# Interface mutations in a minibinder against an Acidobacteriota glyoxalase

The target was a glyoxalase from an Acidobacteriota bacterium, or possibly one domain of it: MANFVAHFAIHVDDVDRAQRFHKQAFGWRFEPWGPPGFFRVFTGDDEVGVTEGALHQREDVHDPPLRGYRCSISVASITETKEAITASGGVVSGPVFELPGVGKILNFEDPEGNVVAAVEYEPHLPMAAKT

The starting design was a 77-residue minibinder: DDDDDDEEEEEALEAFAKILFKQAKKYFKSEDLKNMTEEEFLKKFRSQIKKFKEAGNSFYDIAFMIQSLLTPKYFSF

Modelled complex:
């Protein structure tokens, strides 16, 4: 199975306006999750396998500030993906974060300067990418 | 830019990490998590979060990465 988009985050200037837009345009649902001002996004319906996401206030920590949807890509191997990213002109940025029993995640930039995450799930999990 | 903001953020991350530990044990039931104390988990969590902050990640960036790891959506056949 090819690698796939597992998750995304919508960076917004006005949380209420953005939630209203996505609810009205696409029927998406939002629930508070994690820190204040951070939301879980439900796309599609309960019976369709779909990507879930996040929505939160855009921040100045990125220069330039991130616009659009930032994605996480499910991959079979973080180690092999780091090599592939580097060989393909990307830049792995920062450390690998590991949650024992769940998986590993890292950040990178593609050659266009987009900030993206790659996530390796434990093989038994249904969201794990397969060879 | 102020030390008070950093201290409040660290307290919020600590509270989040405790909730995360309970959720991770509930959903994933792995041998690694079964054998890990909350103190051991928090120590690893703090260490990794510190490295991510030094790499330029905000609290929301970290929450996004954790939510990506915890996305429990399953596909049915």
């Amino acid at each position: 199975m090819a690698n796939f988009v597992a998750h995304f985050a919508i960076h917004v200037d006005d949380v209420d306006r953005a939630q209203r837009f996505h609810k009205q345009a696409f029927g998406w649902r939002f629930e508070p999750w994690g820190p204040p001002g951070f939301f879980r996004v439900f796309t599609g319906d309960d019976e369709v396998g779909v990507t879930e996401g996040a929505l939160h206030q855009r921040e100045d920590v990125h220069d330039p500030p991130l616009r659009g949807y930032r994605c996480s890509i499910s991959v079979a191997s973080i180690t092999e993906t780091k090599e592939a990213i580097t060989a393909s002109g990307g830049v792995v940025s920062g450390p690998v974060f590991e949650l024992p029993g769940v998986g590993k995640i890292l950040n990178f930039e593609d050659p266009e300067g987009n900030v993206v995450a790659a996530v390796e799930y434990e093989p038994h999990l249904p969201m794990a990418a397969k060879t | 830019d102020d030390d008070d903001d950093d201290e409040e953020e660290e307290e919020a991350l600590e509270a989040f990490a405790k909730i995360l530990f309970k959720q991770a044990k509930k959903y994933f039931k792995s041998e690694d998590l079964k054998n890990m104390t909350e103190e051991e988990f928090l120590k690893k969590f703090r260490s990794q979060i510190k490295k991510f902050k030094e790499a330029g990640n905000s609290f929301y960036d970290i929450a996004f990465m954790i939510q990506s790891l915890l996305t429990p959506k399953y596909f049915s056949f």

The target site consisted of strands and their flanking loops. It included a largely nonpolar stretch from P95 to V102, an aromatic and proline-rich segment from W33 to F38, and polar residues such as H7, R40, E52 and R70. All structures and outcomes described here were computed, and none was tested experimentally. Each trial mutated the best binder so far, termed the reference, and was compared with it.

## 1. L20V

In helix 1 of the binder, L20 rested against target L99. Shortening it to valine gave a predicted gain, and the variant became the reference. V20 still reached L99, while binder P72 gained contacts with target Y121 and M127. The local contacts did not explain the improvement.

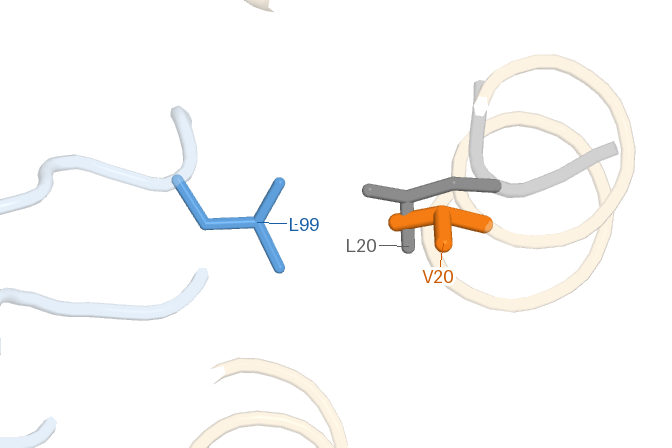
L20V beside target L99, with the old side chain in gray, the new one in orange and the target in blue. Only one of the repeated predictions is pictured each time, with dashes for its possible hydrogen bonds; the text counts only contacts that most of the models share.

## 2. K73M+F75Y

Binder K73, in helix 4, lay near the like-charged target R40, and loop residue F75 grazed target G49 and V50. Predicted affinity increased with the two mutations, and both were carried forward. M73 hardly met R40, whereas Y75 hydrogen-bonded to the V50 backbone and packed against target V50, P126 and M127. Relief of charge repulsion or the added hydroxyl could have been responsible, but neither was tested alone.

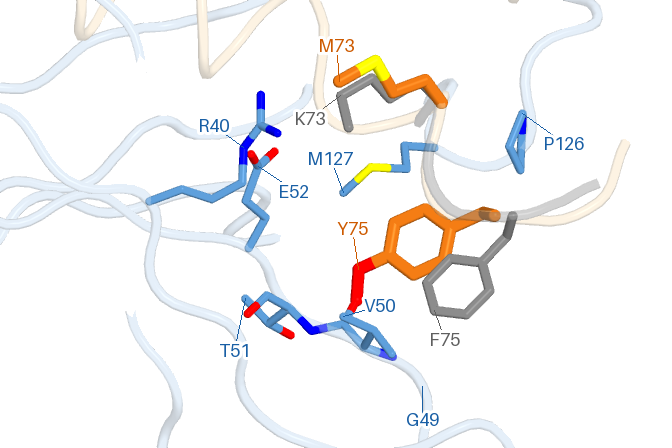
K73M+F75Y with target R40, G49 to E52, P126 and M127.

## 3. A63V

The binder's A63, in helix 4, sat against target P35 and F38. Valine was inferior by the score and was discarded. V63 kept both contacts, but binder Y60 lost its packing on P35 and its hydrogen bond to the target P36 backbone. The extra bulk may have disturbed the seating of this nearby tyrosine.

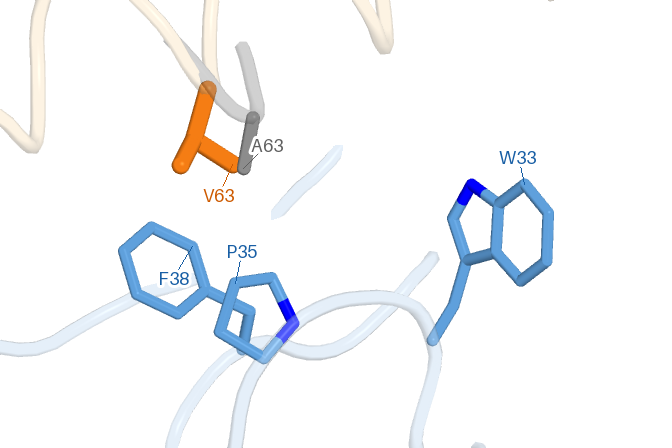
A63V with target W33, P35 and F38.

## 4. F28Q

F28, in binder helix 1, contacted target V102 and L125. Glutamine here was predicted to impair binding and was not kept. Q28 only brushed target G101 and V102, and binder T71 lost a hydrogen bond to target E52. A polar amide was probably a poor substitute for a ring lying against aliphatic side chains.

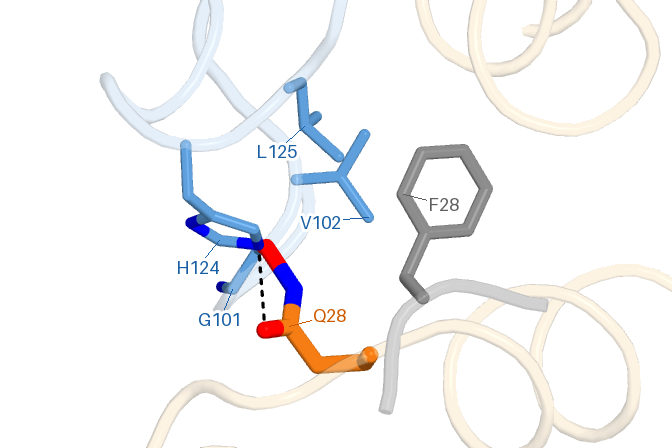
F28Q with target G101, V102, H124 and L125.

## 5. F52L

In binder helix 3, F52 covered target P95, V96 and F97. The leucine variant was superior by the score and became the reference. L52 retained P95 and F97 but released V96, and binder M65 picked up contact with target N107. A smaller hydrophobic group may have fitted this surface more comfortably.

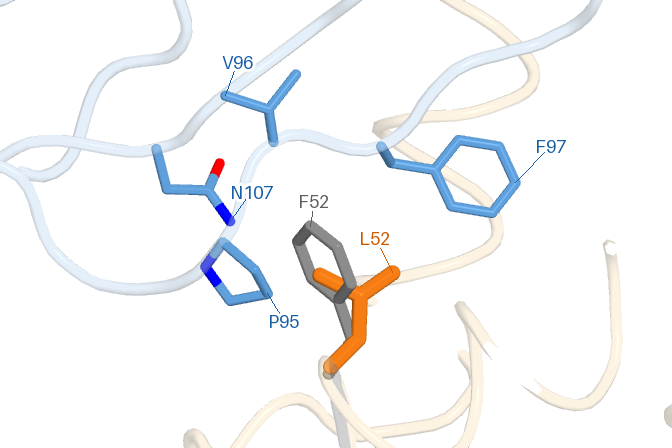
F52L with target P95, V96, F97 and N107.

## 6. S68T

Binder S68, in helix 4, touched target H7 and hydrogen-bonded to target S72 and, through its backbone, Y121. Threonine left predicted affinity essentially unchanged, so serine stayed. T68 preserved these interactions and added packing on target S72, I105 and V119. There was apparently room for a methyl group, but little benefit from it.

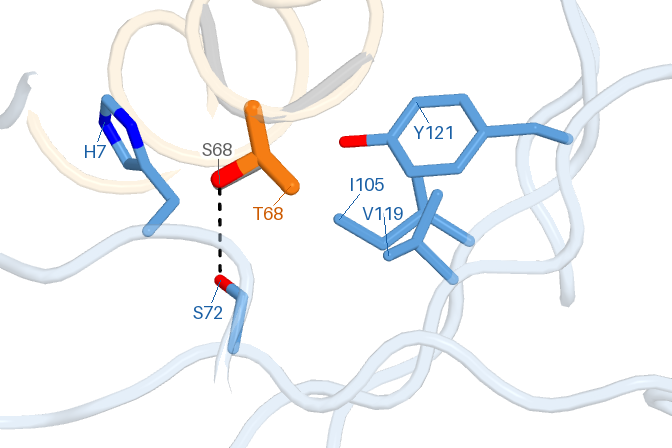
S68T with target H7, S72, I105, V119 and Y121.

## 7. L69R

L69, in binder helix 4, nestled among target F97, L99, V102 to I105 and V119. Arginine caused a large predicted loss and was rejected. The binder shifted, leaving R69 in marginal contact with target L125 and M127, while binder V20 and F28 lost their packing. The hydrophobic pocket probably could not accommodate a long, charged side chain.

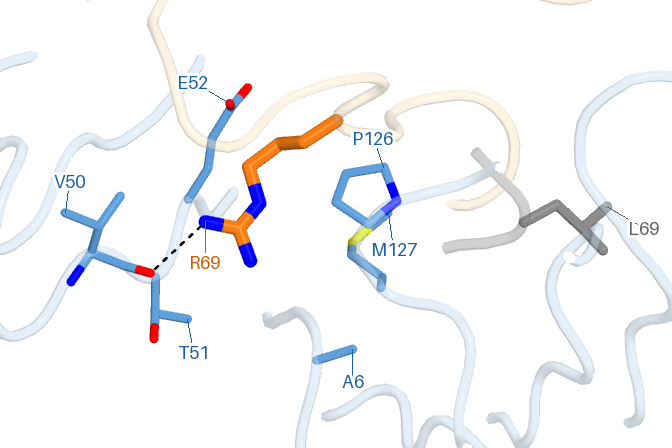
L69R, with the old binder laid onto the new pose, near target A6, V50 to E52, P126 and M127.

## 8. Y60E

Binder Y60, in helix 4, lay against target P35 to F38, H56 and E59, and hydrogen-bonded to the P36 backbone. The predicted effect of glutamate was negative, and tyrosine was retained. E60 contacted target H11, H56 and E59 and bonded to the E59 backbone, but abandoned P35 to F38. Lost ring packing, perhaps compounded by placing one acid near another, was the likely cause.

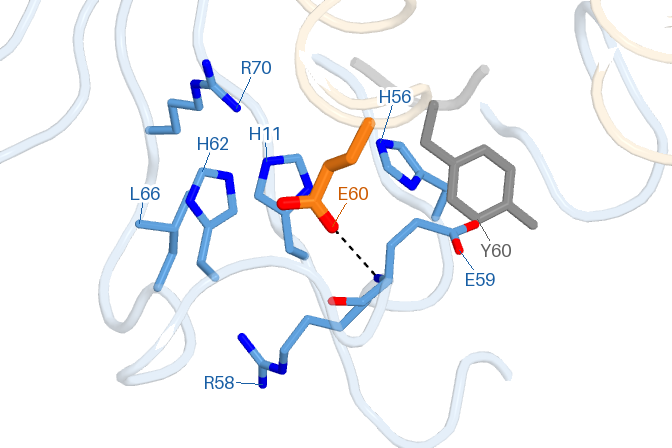
Y60E with target H11, H56, R58, E59, H62, L66 and R70.

## 9. M73D

The binder's M73 made only glancing contact with target R40. Predicted affinity decreased with aspartate, and the reference stood. D73 formed no salt bridge with R40 and merely skimmed target P126, while binder F28 and S30 lost contacts elsewhere. Together with trial 2, this hinted that an uncharged residue suited the position, although the local contacts offered little explanation.

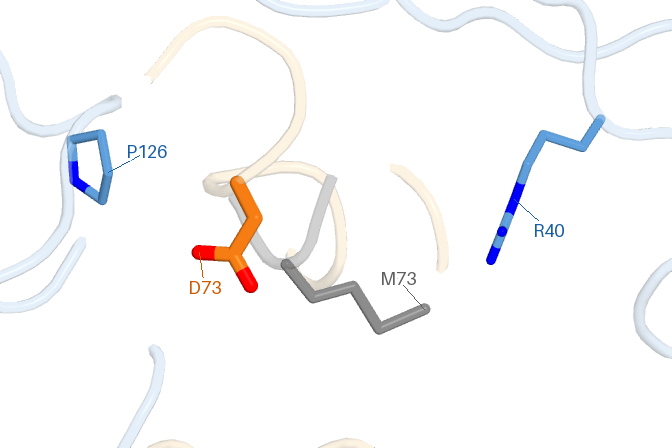
M73D with target R40 and P126.

## 10. F41I

F41, in binder helix 3, leaned on target L99. Isoleucine produced a predicted loss and was dropped. I41 scarcely reached L99, and binder V20 also lost contact with it. The longer reach of phenylalanine may have held this hydrophobic cluster together.

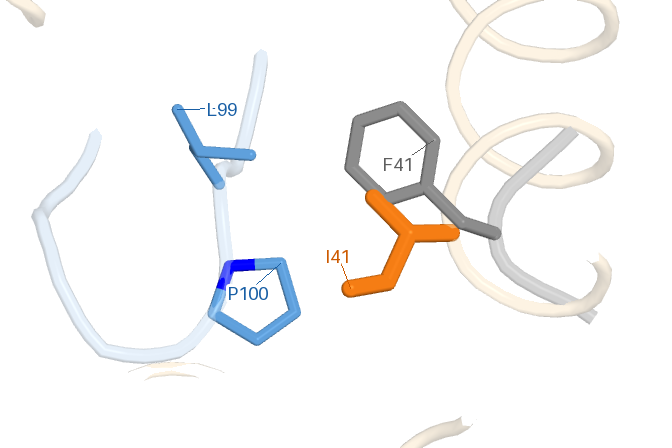
F41I with target L99 and P100.

## 11. A24M

In binder helix 1, A24 lay just within reach of target V102. The methionine variant was comparable by the score and was not adopted. M24 packed against target L99, P100 and V102, but binder S30 parted from target G101, and binder Y75 from target V50. These gains and losses may have cancelled.

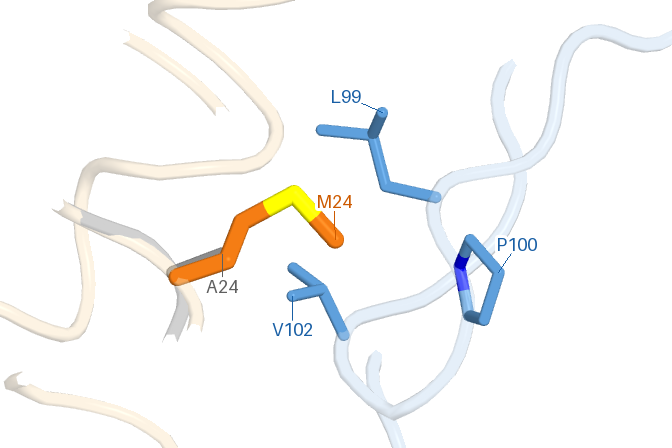
A24M with target L99, P100 and V102.

## 12. Y75W

Binder Y75 hydrogen-bonded to the backbone of target V50 and T51 and contacted V50, P126 and M127. The predicted effect of tryptophan was neutral, so tyrosine remained. W75 kept only the packing on P126 and M127. Either the hydrogen bonds contributed little, or the larger ring may have compensated for them.

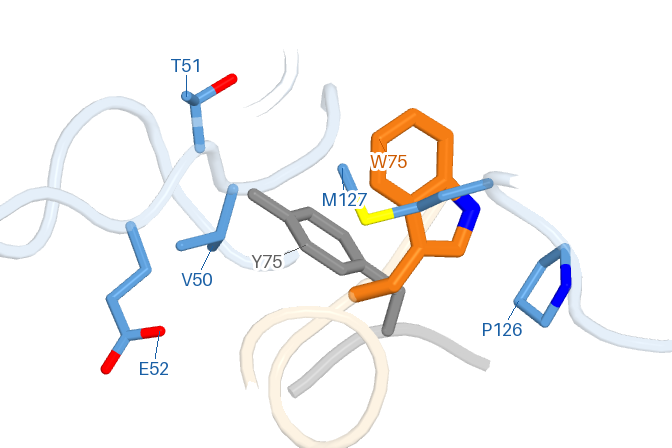
Y75W with target V50, T51, E52, P126 and M127.

## 13. Y74R

Y74, at the end of binder helix 4, hydrogen-bonded to target R40 and packed against R40, F42 and E52. Arginine made no appreciable difference to predicted binding and was not kept. R74 retained F42 and E52 and bonded to the backbone of target G44 and T51, but approached the like-charged target R29. One set of polar contacts seemed to substitute for another.

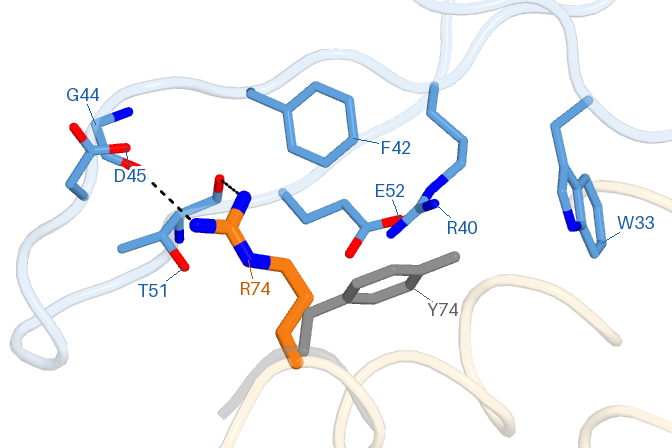
Y74R with target W33, R40, F42, G44, D45, T51 and E52.

## 14. Q48I+A63F

Binder Q48, in helix 3, touched target F97 and hydrogen-bonded to the E98 backbone, while binder A63 faced target P35 and F38. The double mutant was far inferior by the score and was rejected. I48 kept F97 without the hydrogen bond, F63 spread onto target W33 and G34, and binder L69 lost target V102 and V119. Both the missing bond and crowding at position 63 may have contributed, in unknown proportions.

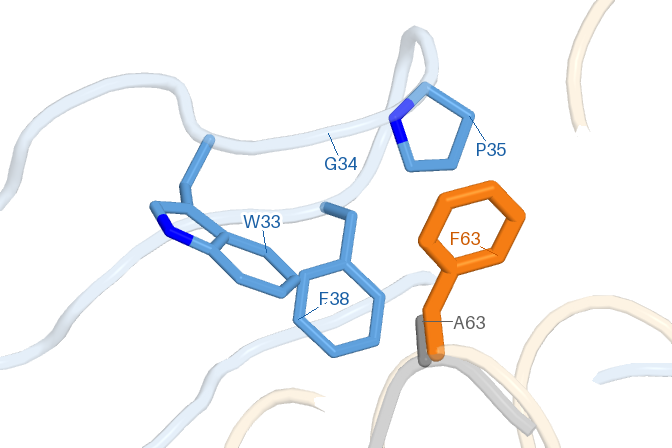
A63F with target W33, G34, P35 and F38.

## 15. Q48T

Binder Q48, the partner of target F97 and the E98 backbone, was next mutated alone. Threonine was predicted to impair binding, and glutamine stayed. T48 still touched F97, and the hydrogen bond was the only contact lost. Threonine was probably too short to reach the backbone.

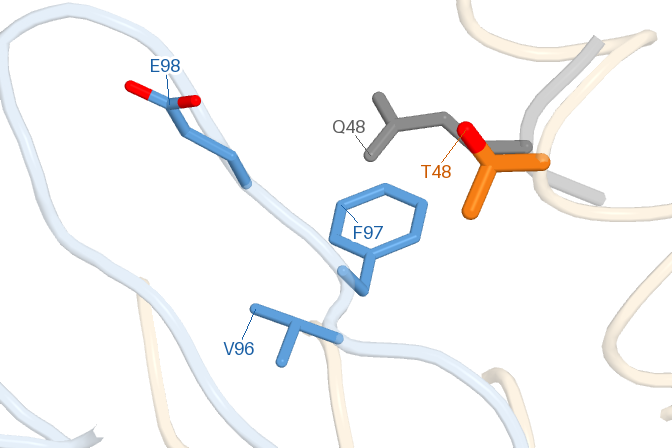
Q48T with target V96, F97 and E98.

## 16. Q48H+F59Y

This trial replaced binder Q48, bonded to target E98, together with helix 4 residue F59, which rested on target P35. Predicted affinity decreased, and neither mutation was retained. H48 and Y59 maintained the packing on target F97 and P35, respectively, but the E98 bond was again absent. This was consistent with trial 15, although an effect of F59Y could not be excluded.

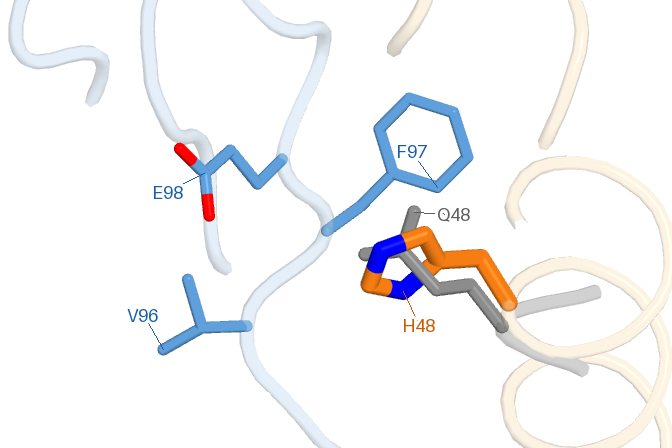
Q48H with target V96, F97 and E98.

## 17. I19M+Y74R

In binder helix 1, I19 had no persistent target contact, whereas binder Y74 engaged target R40, F42 and E52. The pair of mutations left predicted affinity about the same, and the reference stood. M19 reached target W33, and R74 kept F42 and formed a salt bridge with target D46. Since Y74R alone had also been neutral, I19M appeared to add little.

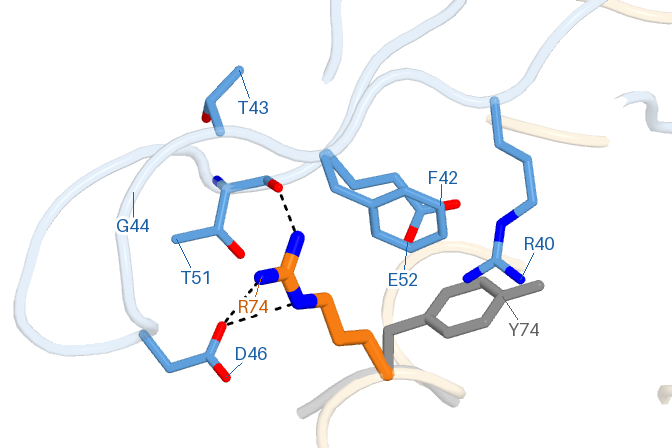
Y74R with target R40, F42, T43, G44, D46, T51 and E52.

## The final design and the preferences of the site

The best design, reached in trial 5, carried L20V+F52L+K73M+F75Y and was far superior to the start by the score, with a confidently predicted interface: DDDDDDEEEEEALEAFAKIVFKQAKKYFKSEDLKNMTEEEFLKKFRSQIKKLKEAGNSFYDIAFMIQSLLTPMYYSF

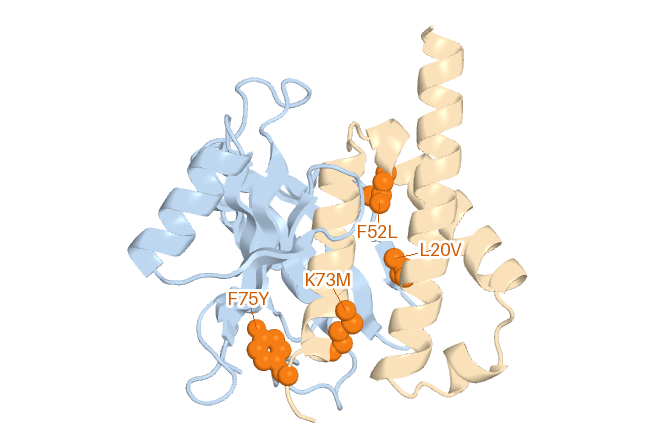
The final complex, with the target in pale blue, the binder in pale orange and the side chains that differ from the start as orange spheres.

The predictions favored a binder anchored by helix 4, with leucine at position 69 in the target's hydrophobic pocket, tyrosine at 60 against target P35 to F38, and a small alanine at 63. Around this core, they favored phenylalanine at 28 against target V102 and L125, phenylalanine at 41 against target L99, and glutamine at 48 to reach the target E98 backbone. Smaller aliphatic residues were preferred at binder positions 20 and 52, and M73 and Y75 were favored as a pair.

Binder positions 19, 24, 68, 74 and 75 tolerated the alternatives tried, although new contacts there did not by themselves ensure a predicted gain. The changes to avoid, by these predictions, were a charge in place of L69 or Y60, aspartate at 73, added bulk at 63, removal of the rings at 28 and 41, and replacements at 48 that gave up the backbone hydrogen bond.